# Reshaping a minibinder's interface with YigI

The binder covers a patch of YigI, a bacterial medium/long-chain acyl-CoA thioesterase, where a helix lies beside the edge of a β-sheet. The helix presents acidic side chains, the sheet offers backbone for hydrogen bonding, and hydrophobic residues sit between them.

Target sequence: MSAPETAPKFDFNEQVADSFLANRRKSGGLHDFLGFTTVAVGPGTMQGRFEVRDEFLTPFGNMHGGVLSAFCDHLLGTVCYPVMKEGQWAATTEFKINLTRPVTKGEVDGYATIVTMGRTQAVVRIDVHNGGRLCAMAQGTVTIMDPR

Starting binder, 66 residues: EAIVPNFDPDAPEQAVVWRDPDGEERPATLKKGPETEYGRRYRVTLPPRDPSEPPQEWYILRVRPQ

Backbone model:
């Protein structure tokens, strides 16, 4: 006999979560170049981090908003994997980002939460902080696809 | 992230400080989990912010000693 879950529930895959936490996934892609790492994973949630580098700054000394957009896209594209069925893959369909505070240095932390998850789509919200202060917020849609 | 200034790697359970992305620090419980191919998994349990909700759980592979 088991107690039913009354809140949004996920089939959480601990091994997939471990692989993100190890930060050893080799895509050869933009996330590695920008230094995005996974620092914590929960069912339907993910925290990521990167450090601001001088290469990210505009000539005026503020980080280019495109870096925050890439970070949010990365989190959108990864947060569902620990709770998707094995073999499925996810791709960002769309998202909106609001840049709410300039960033110049230090660590940038993202907190992604799955708002709803159906069979083929999920809605994800992301809050991004720098120095403990909100610097971006995003909401987007992820398409979940079966392997072929 | 979990901040554990006097981390005891042999303890099955210990008190920690969890720092959220907004900088808020909360008391939490860190439980020692299984060894994985990527290192030791830890589970951090936080009290819910709304008392009507279940505790919040995070999985991590690294703890911050300071």

Binder strand 4 runs along the sheet edge, with Y59 hydrogen-bonded to the backbone of target V41 and W58 lying across the neighbouring residues. From strand 3, binder R41 forms salt bridges with target E14 and D18.

All structures and binding outcomes here are computed, not measured. Each design mutates the incumbent, the best binder so far. Residues belong to the binder unless marked as the target's.

## Design 1

The mutations are E1→A + D22→E + Y59→F + L61→M. In loops, E1 pairs with target R49 and D22 touches target H129. On strand 4, Y59 contacts target F12 and E14, and L61 meets target L21.

This set is predicted to yield a tighter binder, which becomes the incumbent. A1 gives up the salt bridge, F59 keeps target F12 and the backbone bond, and M61 reaches both target D18 and L21. V63, R64 and Q66 gain contacts around target A22 and R24. Flexible methionine may help the C-terminal end settle, though no single mutation can be credited.

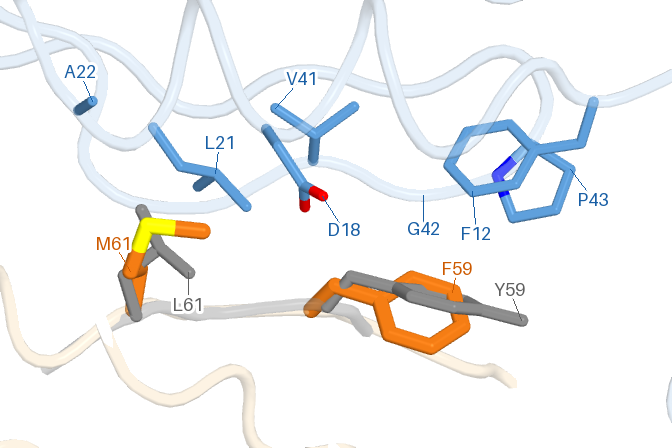
Y59→F and L61→M near target F12, D18, L21 and V41, with old side chains gray, new ones orange and target residues blue. Only one of the repeated predictions is pictured each time, with dashes for its possible hydrogen bonds; the text counts only contacts that most of the models share.

## Design 2

Next comes R41→N + P54→F + E57→N + M61→H. R41 bridges target E14 and D18, M61 rests on target D18 and L21, E57 grazes target G42 and P43, and loop residue P54 has no steady partner.

The variant's predicted affinity sinks far below the incumbent's. No reliable pose emerges. Asparagine cannot supply arginine's charge or reach, which is one plausible cause.

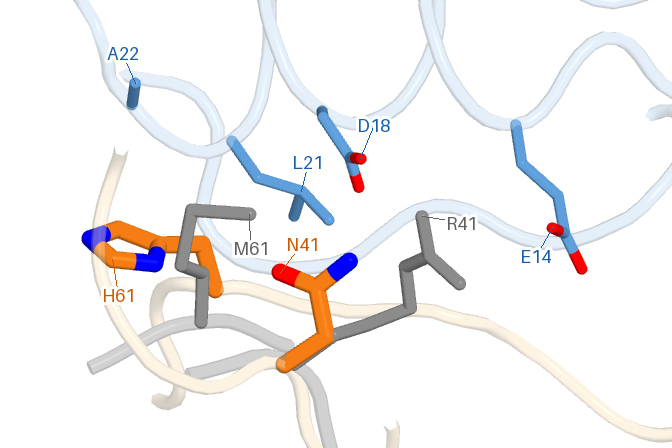
M61→H and R41→N, laid onto the incumbent's pose, beside target E14, D18 and L21.

## Design 3

In D20→E + E22→K + R41→Y + V63→I, the first two positions only brush target Y111 and H129, respectively. R41 holds the helix acids, and V63 on strand 4 contacts target A22 and R24.

The computed call: far worse. The binder cannot be placed with confidence. Removing the positive charge opposite target E14 and D18 is again a suspect.

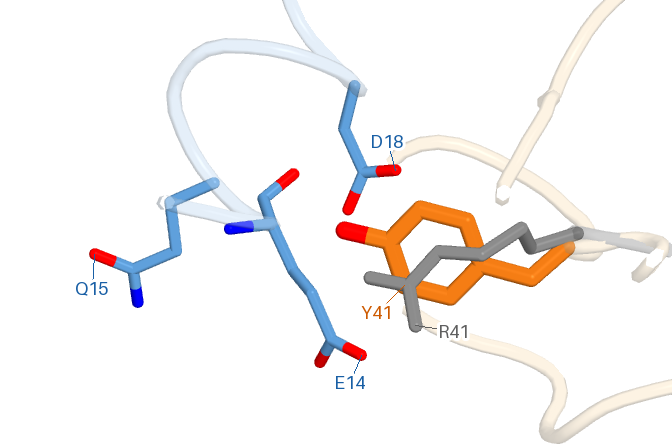
R41→Y, laid onto the incumbent's pose, with target E14, Q15 and D18.

## Design 4

E57→V + M61→N alters strand 4, where E57 skims target G42 and P43 and M61 lies against target D18 and L21.

With this pair, the binder is expected to bind far less avidly. Its position on the target becomes uncertain. Short, polar asparagine would probably cover target L21 poorly, although this design alone cannot separate the two mutations.

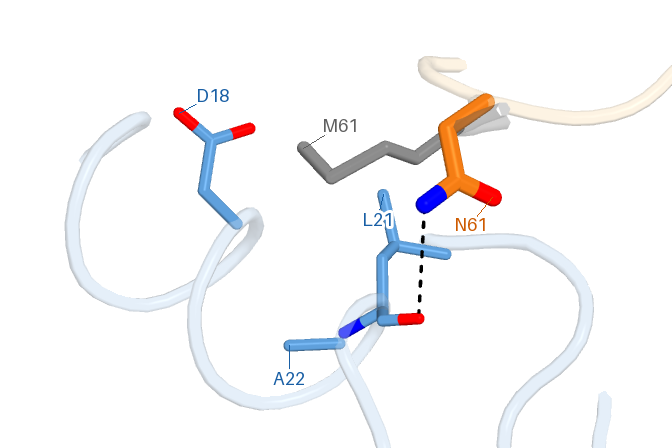
M61→N beside target D18, L21 and A22.

## Design 5

R43→Q + F59→W + I60→Y + V63→Y puts larger aromatics along strand 4. F59 touches target F12, I60 target A40, and V63 target A22 and R24. R43, on strand 3, has no lasting contact.

Against the incumbent, the prediction reads far worse. No convincing complex forms. The added bulk may hold strand 4 too far from the target's sheet edge for backbone pairing.

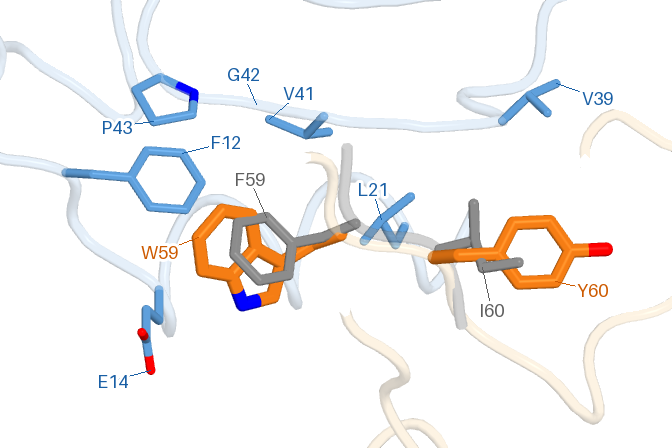
F59→W and I60→Y among target F12, L21, V39 and V41.

## Design 6

P21→V + F59→I changes a loop proline that contacts target Y111 and hydrogen-bonds through its backbone to target H129, along with the phenylalanine resting on target F12.

Predicted affinity after these mutations: improved, making this the incumbent. V21 only grazes target T45, but I59 contacts target F12, E14, A17 and L21 while keeping the backbone bond. R19 gains a salt bridge to target D127 and R43 one to target E14, although T36 and W58 shed some packing. Isoleucine favors strands and may fit beside the helix better than a flat ring, but the loop change could also contribute.

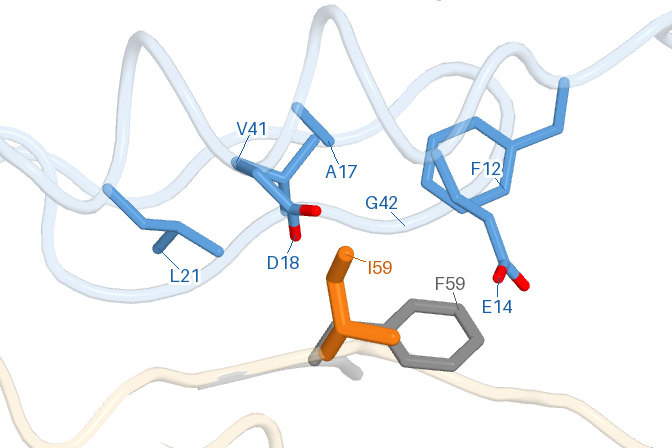
F59→I among target F12, E14, A17, L21 and V41.

## Design 7

E53→A + E57→V removes two acids. Loop residue E53 has no steady contact, and E57 lightly touches target G42 and P43.

The pair yields a binder modelled as equivalent to the incumbent, which stays. Contacts at both positions are unchanged, so neither charge seems essential. In hindsight, M61→N is the likelier culprit in design 4, though the background differs.

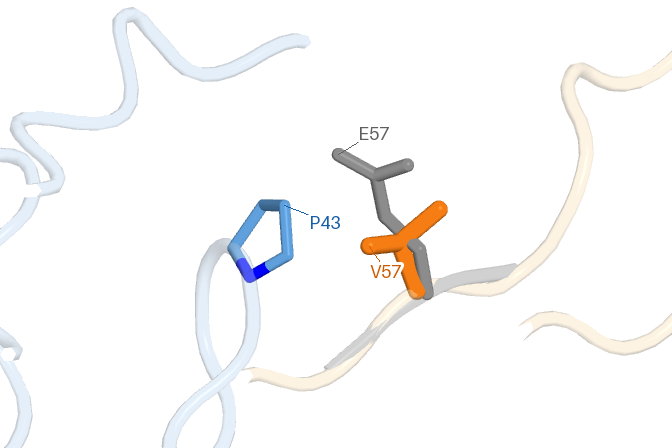
E57→V next to target P43.

## Design 8

A1→E + I3→V + I59→F + M61→L changes two N-terminal residues without steady contacts, plus I59, which sits among target F12, E14, A17 and L21, and M61, on target D18 and L21.

Computed affinity drops far below the incumbent's. There is no dependable pose. Losing isoleucine's fit may matter, but E1, F59 and L61 all appear in earlier incumbents, so the contacts do not explain so large a fall.

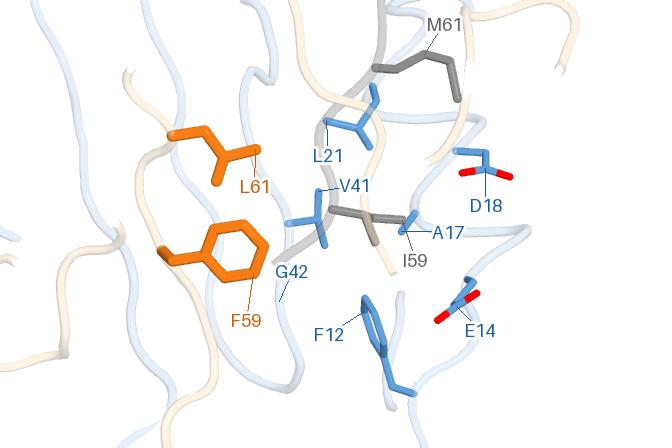
I59→F and M61→L, laid onto the incumbent's pose, near target F12, A17, D18 and L21.

## Design 9

W18→T + W58→H replaces both tryptophans. W18 on strand 1 leans on target A40, while W58 covers target V41 and G42 and hydrogen-bonds to target T45.

The predicted verdict: much worse. T18 has no steady contact, H58 only skims the sheet, the pose shifts, and R19 loses target D127. Broad indole rings probably cover the target's small alanine and glycine in a way these smaller side chains cannot.

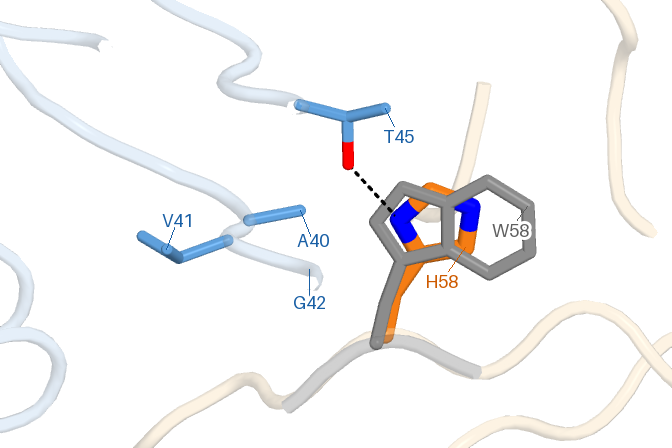
W58→H over target A40, V41, G42 and T45.

## Design 10

R19→E + T36→R + R41→Q + E57→K redistributes charge. R19 contacts target Y111 and D127, and R41 pairs with target E14 and D18. T36 on strand 2 brushes target D18, as E57 does target G42 and P43.

In the prediction, this binder holds the target far less avidly. No trustworthy pose is found. E19 would likely repel target D127 and Q41 cannot form salt bridges, losses that the new positive charges apparently do not offset.

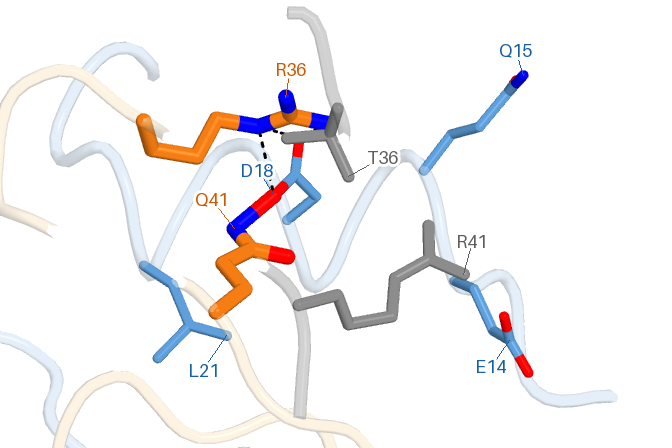
R41→Q and T36→R near target E14, Q15 and D18.

## Design 11

I59→F + M61→R changes two strand 4 residues that share target L21. I59 also reaches target F12, E14 and A17, and M61 target D18.

Compared with the incumbent, the computed result is far worse. R61 does form a salt bridge with target D18, but F59 lacks the contacts with target A17 and L21. The pose shifts, separating W18 from target A40 and R19 from target Y111 and D127. A new ion pair seems unable to repay a disturbed fit.

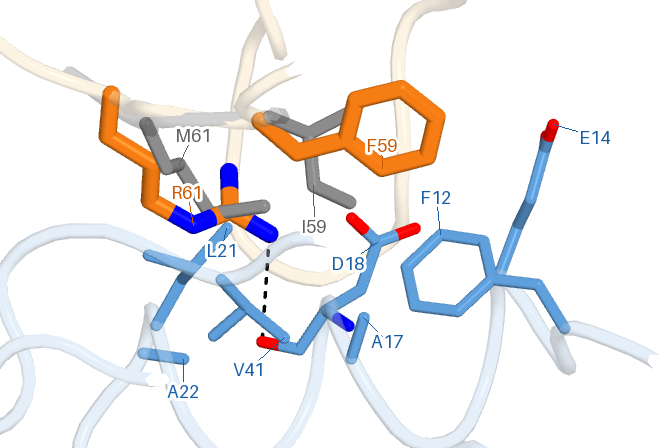
I59→F and M61→R with target F12, E14, D18 and L21.

## Design 12

In I3→L + R43→E + W58→Y + I60→D, I3 has no regular partner, R43 pairs with target E14, W58 covers target V41 and G42, and I60 touches target A40.

Expected affinity afterward: greatly reduced. The binding mode is unresolved. E43 would plausibly repel target E14, and D60 would press a charge against a nonpolar spot.

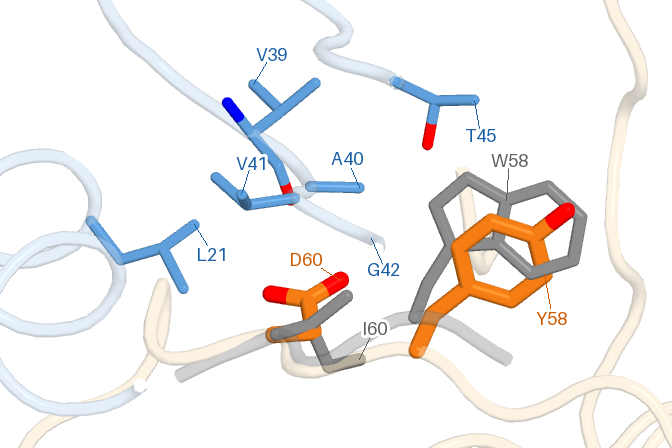
W58→Y and I60→D along target A40, V41, G42 and T45.

## Design 13

I3→W + R19→L + R41→N + M61→Y replaces the unengaged I3, the arginines paired with target D127, E14 and D18, and the methionine on target D18 and L21.

These mutations are predicted to yield a much looser binder. Without a credible pose, the cause is uncertain, but losing both arginines' salt bridges is a reasonable guess, and tyrosine may crowd the helix.

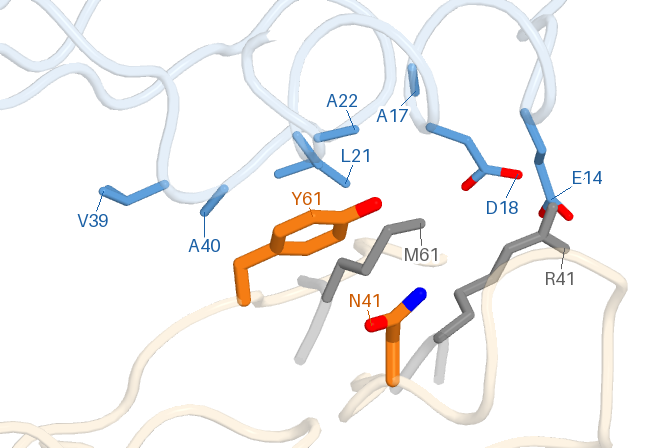
M61→Y and R41→N, laid onto the incumbent's pose, near target E14, D18 and L21.

## Design 14

T36→I + R43→L makes two strand positions hydrophobic. T36 scarcely reaches target D18, and R43 forms a salt bridge with target E14.

Modelled affinity falls far below the incumbent's. The binder finds no well-defined position. Nonpolar side chains probably suit this acidic stretch poorly, and L43 cannot keep the salt bridge.

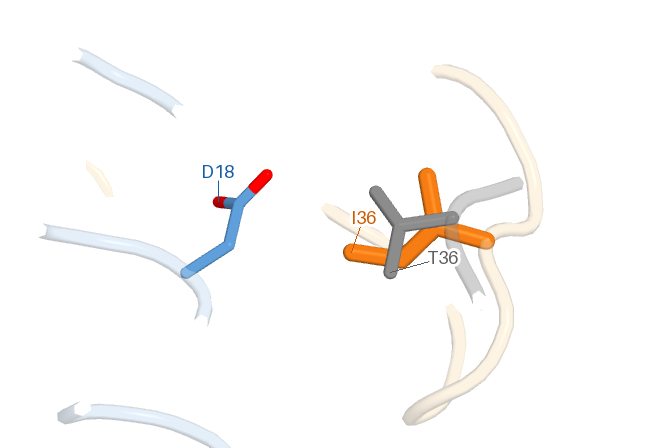
T36→I beside target D18.

## Design 15

E53→L + P54→S alters the loop before strand 4, where neither residue steadily touches the target.

The call from the prediction: far worse. L53 reaches target E5 and the pose shifts. W58 trades its target G42 contact and T45 hydrogen bond for packing against target A40 and T45, and I59 loses target A17. Proline may have braced the loop, or leucine may pull it astray.

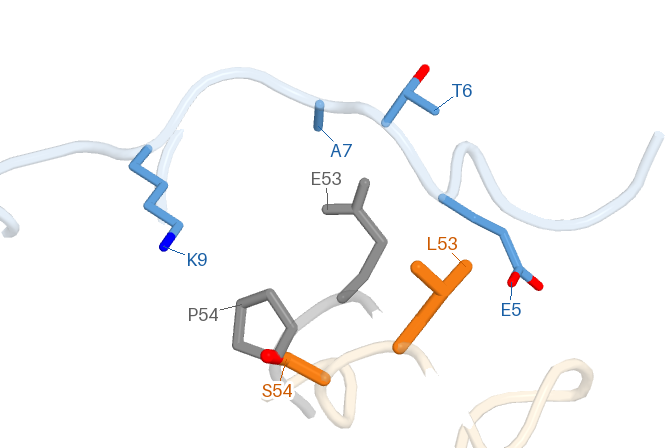
E53→L and P54→S near target E5, T6, A7 and K9.

## Design 16

I3→Y + V63→E changes I3, which lacks a stable contact, and V63, which sits against target A22.

The binder is expected to bind about as before, and the incumbent stays. Y3 meets target R49, and E63 keeps target A22 while hydrogen-bonding to the backbone of target N23 and R24. Such peripheral bonds may merely replace bonds to water.

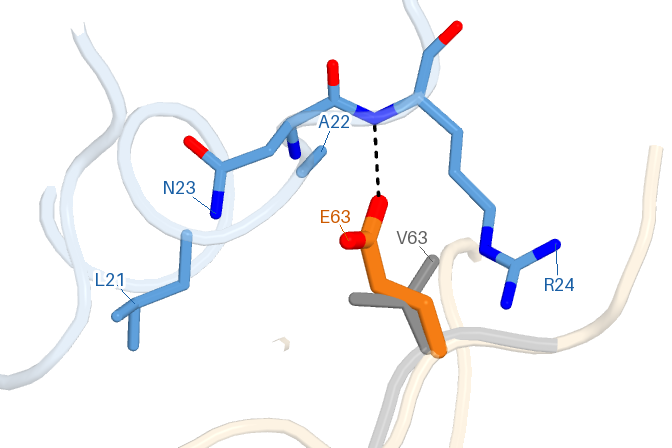
V63→E beside target A22, N23 and R24.

## Design 17

V21→E + R64→Y changes two loop residues. V21 grazes target T45, and R64 makes a backbone hydrogen bond to target R24.

Relative to the incumbent, the predicted result is worse. E21 engages target Y111 and H129, and Y64 hydrogen-bonds to target R49. However, the pose shifts, R19 loses target Y111 and D127, and W58 loses target G42. The new contacts appear to be worth less than those they displace.

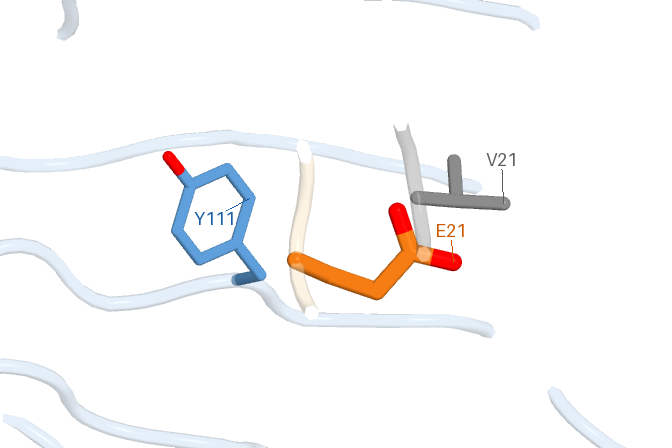
V21→E near target Y111, with the old binder laid onto the new pose.

## Design 18

In V4→L + R41→K + E57→L + I59→T, V4 has no steady partner and E57 brushes target G42 and P43. R41 pairs with target E14 and D18, and I59 contacts target F12, E14, A17 and L21.

Computed affinity after the change: reduced. K41 keeps both salt bridges, while T59 keeps the backbone bond but packs only against target L21. Threonine is branched like isoleucine but smaller and polar, so lost hydrophobic contact is the likeliest cause.

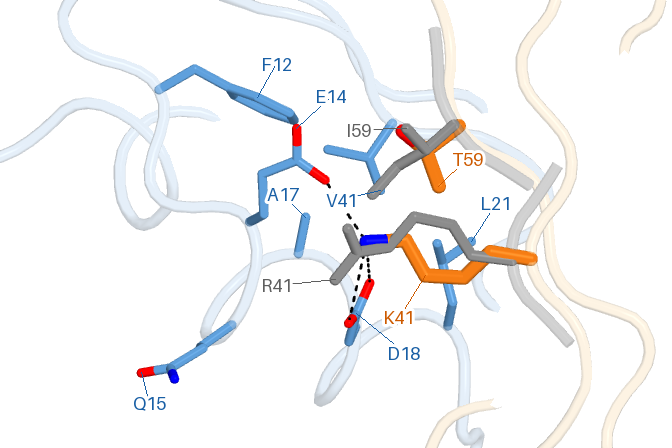
I59→T and R41→K with target F12, E14, A17, D18 and L21.

## What YigI wants from a binder

The best overall is design 6, predicted to bind far better than the start, with a confidently modelled interface. It carries E1→A + P21→V + D22→E + Y59→I + L61→M.

Final sequence: AAIVPNFDPDAPEQAVVWRDVEGEERPATLKKGPETEYGRRYRVTLPPRDPSEPPQEWIIMRVRPQ

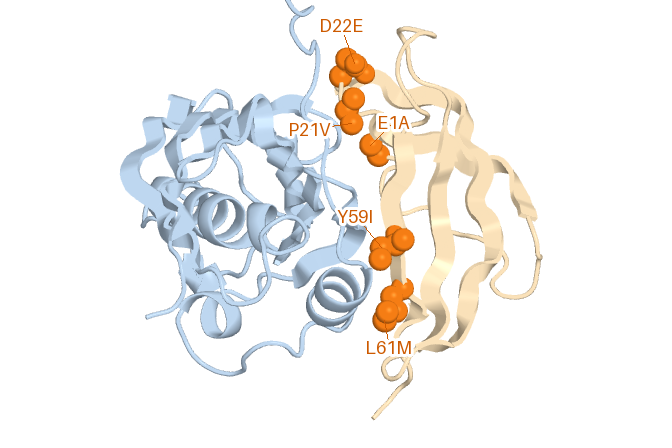
The final complex, with the target pale blue, the binder pale orange and side chains that differ from the start as orange spheres.

The predictions favor a strand that pairs with the backbone of target V41 and turns aliphatic side chains toward the helix: isoleucine at 59, against target F12, A17 and L21, and methionine at 61, over target D18 and L21. On the sheet, they favor broad aromatics at 18 and 58 and a hydrophobic residue at 60, covering target A40 to G42.

Around this core, they favor positive charges at 41 and 43 for the target's helix acids and at 19 for target D127. Y38, never varied, also lies against the helix, while positions 3, 57 and 63 tolerate some change.

Because the mutations come in groups, these preferences are inferences. The predictions argue against removing the arginines' charges, putting polar or bulkier residues at 59 to 61, shrinking the tryptophans, and adding loop contacts that move the core out of place.